# Redesigning a minibinder against a MarR family regulator

The target is a MarR family winged helix-turn-helix transcriptional regulator from Flavobacteriaceae.

Target sequence: MDFVTPTKTVLYTIEKTIKEYRKFAQINISKKVSNITIDQALVLLLINENPDSNQKELAHLIFKDYASMTRIIELLVKRGYLERTTNVTDRRRHNLILTKKGKHTIEVITPIIESNRKEALAGLLEKQIAELHNTLHMIINNCTKPAQ

Starting minibinder: GSEELEKEVEKAIKDENVSMDEGVALAKKYIESEPDGKKYLKEVEEIAKIAKELKKLPKKGEKAEELSDQLFDLAEEFEEPAVVGNLLMKLASN

The two are predicted to dock like this:
């Protein structure tokens, strides 16, 4: 039975891909919005797109625990991207709204994110991207099988 | 104060001509001006050491890639203030 070194496995390549994409995306976002991280930018987008979600559900979407998500939200409030509402209209949701600065930031970031995705996937056919997506889902399913 | 320094850091992120030494000095100055910022000086100095070592290496190579990864991992942990981490990541990417 042959042992392949960890750095030569497809799983290592997948991890490296995400690390490199995050570096690339962070740099490009920071050129336009300098006081935000990629995770903070993602949280702003998620809050804007998910007004009915609670904080725990949002944290799950970006692979964060509740404490990490709370810290990110506190930083975004401190810096003026978000503000907390008084529970006058809906008490079951995250009770956050985007400020004028937050809305403007989303308008600036969105085209950068779209450009980052195009650039990172450049040279791949739509068929290749779809096959990659399906392959990654198969790997996820193998790792999360109910009988584990 | 720190408002003017934050604008200096933001300008430095966009400026392709900022040297590593200039950027690190600016990051330290900004961190020292922030409430509770002094606790991050050690991390900034560690990043600066890695960045200086990286500049001595050829752009390609296993050691350069390893140091670049270490540098970005450390800089990515700067969620507060994000502007310092972004400056250090930009300097490392040059």

Every structure and every effect on binding described here is a computer prediction, not a measurement.

## 1. E79→Y

E79→Y scores below its parent, the starting design. From a binder loop, E79 forms a salt bridge with target R71, and its backbone hydrogen-bonds to target Q40. The tyrosine version cannot be placed reliably on the target, so its contacts are unknown. The glutamate stays.

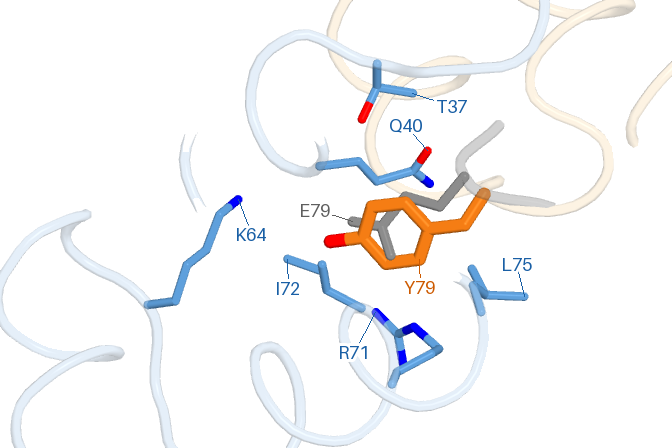
E79→Y near target Q40, R71 and L75, with the old side chain in gray, the new one in orange and target residues in blue. The close-ups each come from a single predicted structure, whose polar contacts are dashed; a bond that most other predictions lack is treated as absent in the text.

## 2. E79→Q

With E79→Q, the design scores about level with the parent. Glutamine gives up the salt bridge but keeps the backbone bond to target Q40, hydrogen-bonds to target T37 and Q40, and rests against T37 and R71. These contacts may make up for the missing charge. The change is not kept.

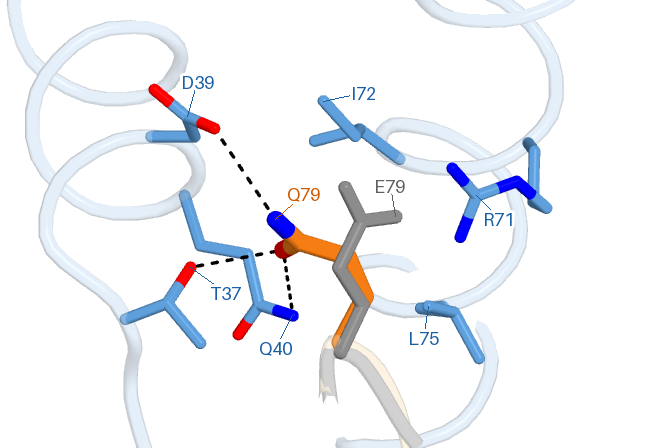
E79→Q with target T37, Q40 and R71.

## 3. V83→F

V83→F, in the binder's fifth helix, makes little difference to predicted binding. Like valine, phenylalanine lies against S34 and N35 in a target loop. However, target N35 loses its hydrogen bonds to this position's backbone and to binder E6, and binder E10 no longer packs against target S34. The larger side chain brings no net gain, and valine remains.

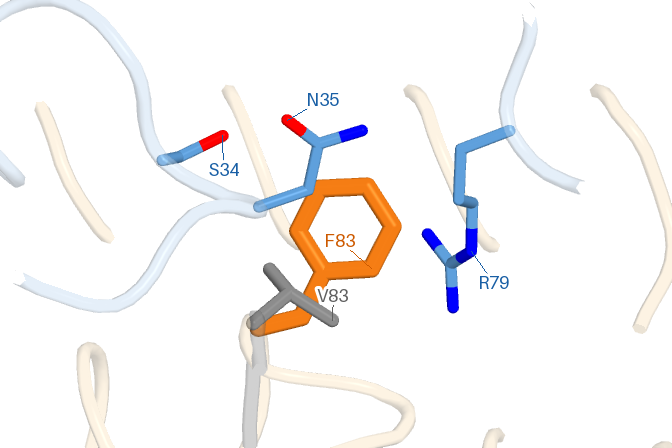
V83→F beside target S34 and N35.

## 4. A82→M

A82→M is predicted to bind far worse than the parent. The alanine, also in the fifth helix, tucks against target N35 and I36 while its backbone hydrogen-bonds to N35. Methionine yields no trustworthy model of the complex and is dropped. Where the main chain comes this close to the target, there may be little room for a long side chain.

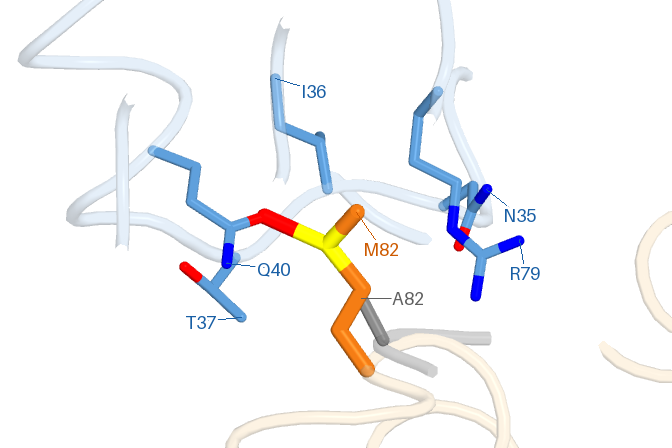
A82→M with target N35, I36 and T37.

## 5. A82→Y

A82→Y scores below the parent. The binder's placement is again uncertain, leaving nothing to compare with alanine's fit against target N35 and I36. Crowding by the ring is a plausible cause, and alanine is retained.

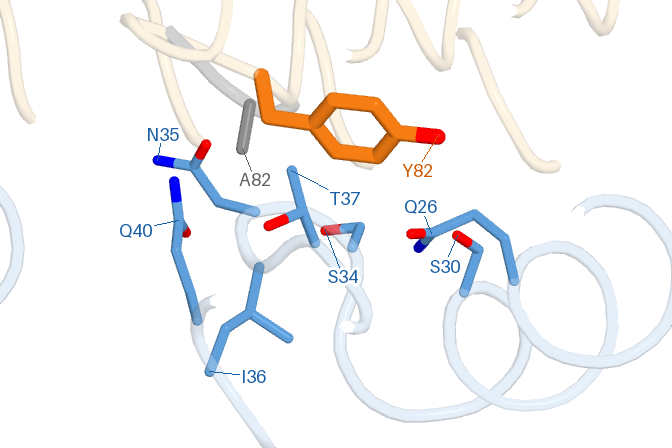
A82→Y among target S34, N35, I36 and T37.

## 6. P81→S

Predicted binding is essentially unchanged by P81→S. This loop proline only grazes target N35 and R79, and serine only grazes R79. Its neighbors trade contacts: binder E79 gains a hydrogen bond and packing with target T37, while binder E80 swaps its salt bridges to target K78 and R79 for one to R71. Binder I13 also leaves target S34. The shifts appear to cancel out, and proline stays.

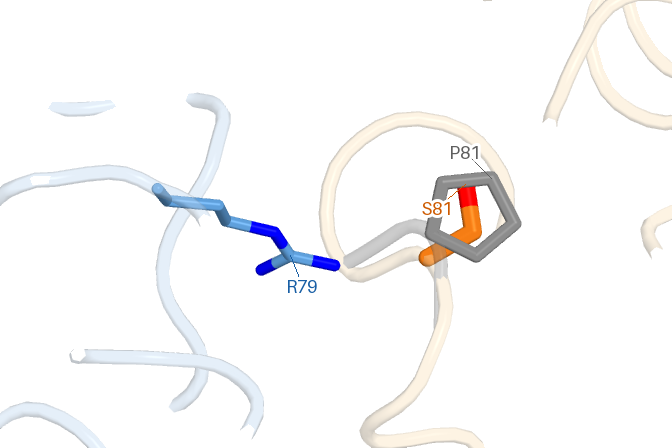
P81→S and target R79.

## 7. M89→F

M89→F scores above the parent. Methionine, on the fifth helix, leans on target Q26, whereas phenylalanine lies against K23 and I27 of a target helix. The nonpolar side chain of I27 and the hydrocarbon stem of K23 probably offer a good surface for a rigid aromatic ring. Binder E79 also picks up contact with target L75. This design becomes the parent.

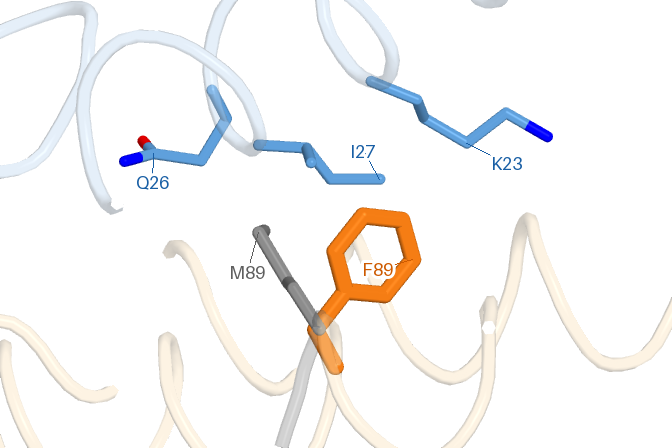
M89→F with target K23, Q26 and I27.

## 8. I13→V

I13→V, in the binder's first helix, scores much like the new parent. Valine is a carbon smaller but still reaches target S30 and S34. Binder K14 gains contact with target K32, while binder A82 and N86 lose their packing against target N35 and S30, respectively. Either branched side chain seems adequate, and isoleucine is kept.

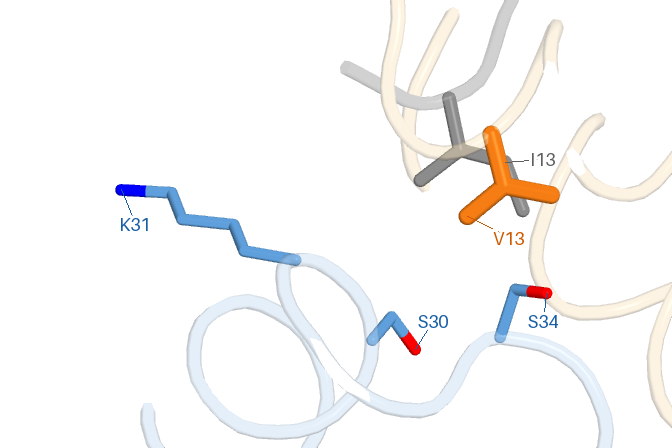
I13→V near target S30, K31 and S34.

## 9. N86→M

The design carrying N86→M scores far below the parent. From the fifth helix, asparagine hydrogen-bonds to target Q26 and S30 and to the backbone of target S34 and I36, linking the binder to both a helix and a loop. With methionine, no dependable bound arrangement emerges. Its nonpolar side chain cannot reproduce that network, which likely explains the drop. N86 remains.

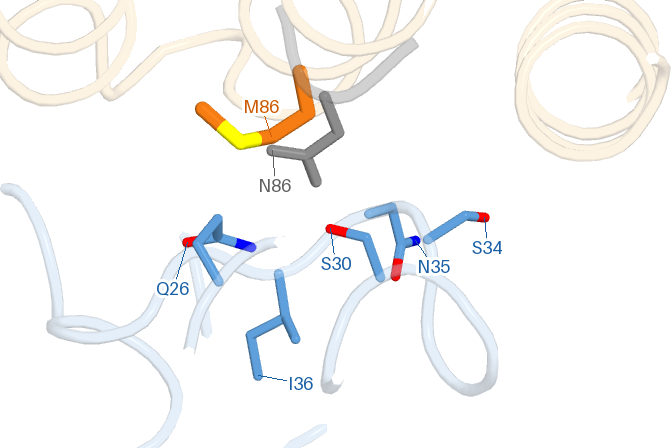
N86→M among target Q26, S30, S34 and I36.

## 10. K90→V

K90→V is predicted to bind better than the parent. The lysine only brushes target I27 and K31, while valine settles against I27, which binder F89 already touches. Extending this hydrophobic patch may help, as may removing a positive charge near target K31.

Elsewhere, binder E34 gains a salt bridge to target R79, binder I13 exchanges target S34 for K31, and binder K14 comes near the like-charged target K32. V90 is carried forward with F89.

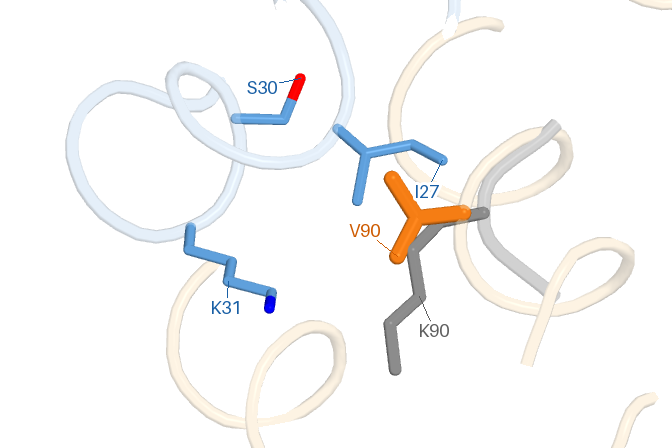
K90→V with target I27, S30 and K31.

## 11. E80→H

With E80→H, the binder is predicted to bind worse. This loop glutamate forms salt bridges with target K78 and R79 and lies against L75 and K78. Histidine, usually uncharged, makes only glancing contact with R79, and binder V90 also loses its hold on target I27. This basic patch of the target seems to need an acidic partner, and the change is discarded.

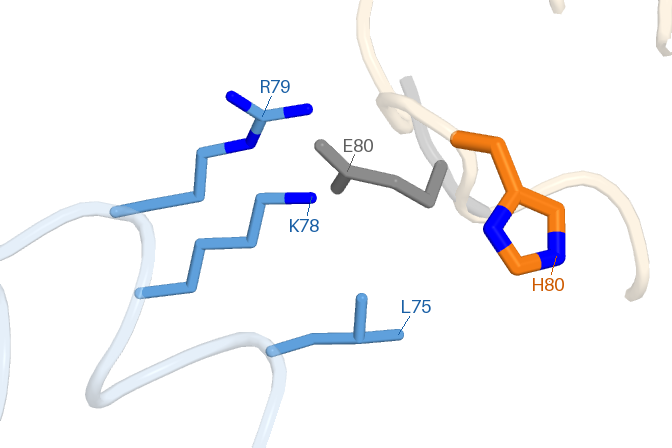
E80→H beside target L75, K78 and R79.

## 12. E80→D

E80→D scores above the parent. Aspartate keeps the salt bridges to target K78 and R79 and the contact with L75, though it no longer packs against K78. Next door, binder E79 gains packing against target R71, while binder D69 loses its packing against target K19. A shorter, less flexible acid may make the same charge pairs at less cost, although the contacts do not settle this. D80 joins the parent.

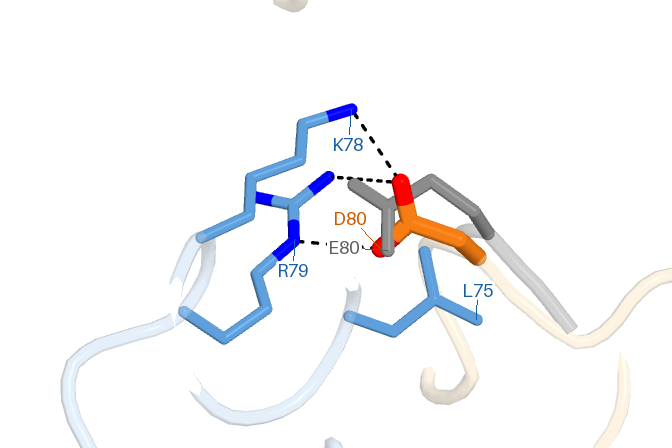
E80→D beside target L75, K78 and R79.

## 13. E79→L

E79→L leaves the design scoring far below the updated parent. Leucine touches target R71 and L75 as glutamate does, but the salt bridge to R71 and the backbone bond to target Q40 both disappear. Since neutral glutamine is tolerated in step 2, on an earlier parent, the likely problem is the loss of polar contacts altogether. The change is rejected.

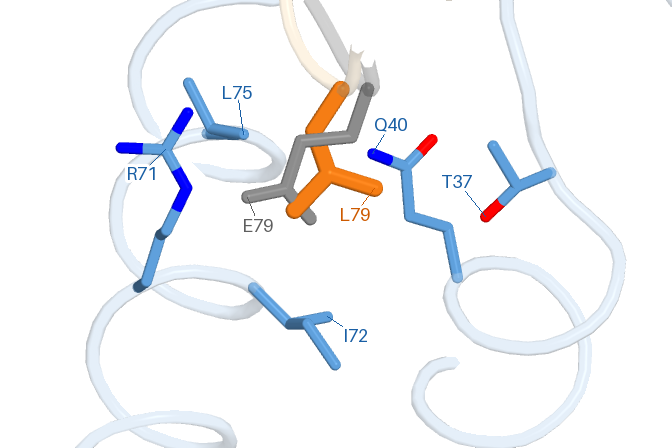
E79→L with target Q40, R71 and L75.

## 14. E79→Y

Made on the current parent, E79→Y is again predicted to bind worse. This time the contacts can be read: tyrosine hydrogen-bonds to target R71 and rests on L75, but lacks the salt bridge and the backbone bond to target Q40. The remaining polar link may be why it suffers less than leucine. Glutamate stays.

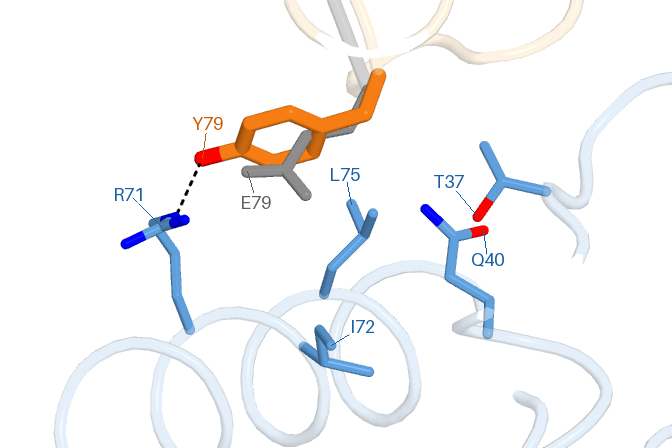
E79→Y with target Q40, R71, I72 and L75.

## 15. A82→L

A82→L scores far below the parent. Leucine touches target T37 as well as N35 and I36, but the backbone bond to N35 is gone. So are binder E79's backbone bond to target Q40 and binder E34's salt bridge to target R79. The extra bulk probably wedges the surfaces apart, which would also fit the results for methionine and tyrosine. Alanine is kept.

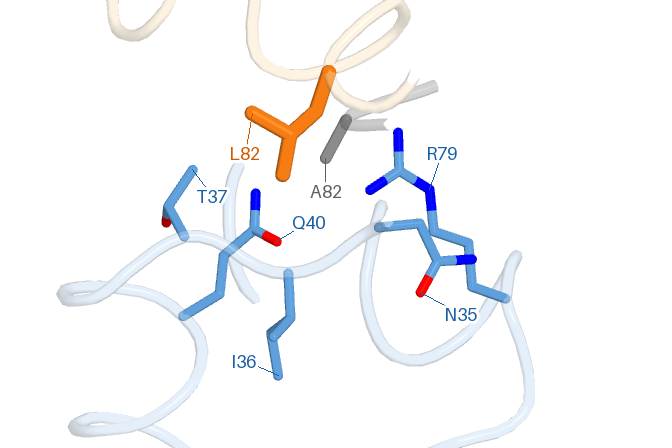
A82→L among target N35, I36, T37 and Q40.

## 16. V90→I

V90→I is predicted to bind about as well as the parent. Isoleucine keeps the contact with target I27 and also reaches S30. Binder N86 gains a hydrogen bond to target S30, while binder E10 loses its packing against target S34. Valine apparently covers enough of this surface already, and it remains.

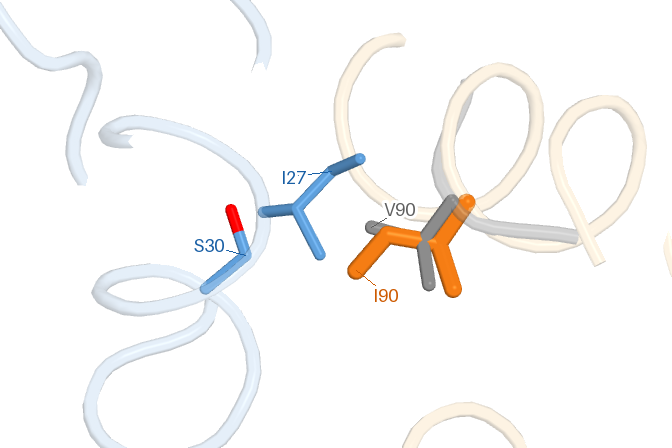
V90→I next to target I27 and S30.

## 17. E79→K

The charge reversal E79→K scores below the parent. Lysine preserves the backbone bond to target Q40 and the contact with L75, but puts a positive charge beside target R71 where there was a salt bridge. Repulsion is the likely cost, and the change is not adopted.

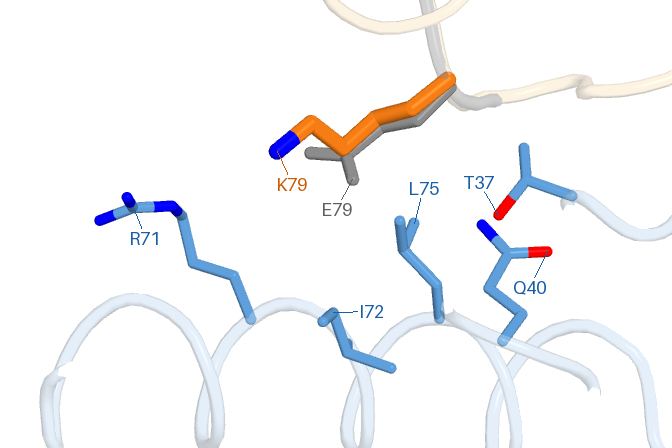
E79→K with target Q40, R71 and L75.

## What this target wants from a binder

The best design comes from step 12. It carries E80→D/M89→F/K90→V and is predicted to bind far better than the starting design, with a confidently modelled interface.

Final sequence: GSEELEKEVEKAIKDENVSMDEGVALAKKYIESEPDGKKYLKEVEEIAKIAKELKKLPKKGEKAEELSDQLFDLAEEFEDPAVVGNLLFVLASN

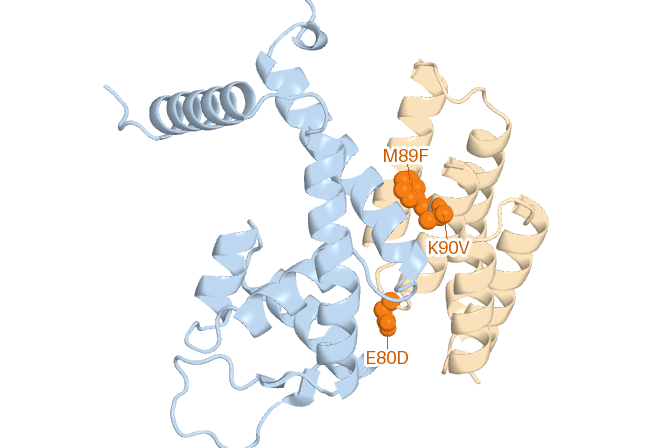
The final complex, with the target in pale blue, the binder in pale orange and the side chains from E80→D/M89→F/K90→V as orange spheres.

The predictions favor a close, hydrogen-bonded fit between the binder's fifth helix and the target loop from S34 to I36. That means a small residue at binder position 82, where alanine outscores every larger replacement tried, and asparagine at 86. Farther along that helix, they favor hydrophobic cover for target I27, with phenylalanine at binder position 89 and valine or isoleucine at 90. Binder positions 13, 81 and 83 tolerate the change tried at each.

Facing the target's basic R71, K78 and R79, the predictions favor an acidic binder loop. Aspartate does best at position 80, and glutamate suits 79, where glutamine scores similarly in the starting design. They argue against bulk at 82, a nonpolar replacement at 86, removing the acid at 80, and a hydrophobic, aromatic or positively charged side chain at 79.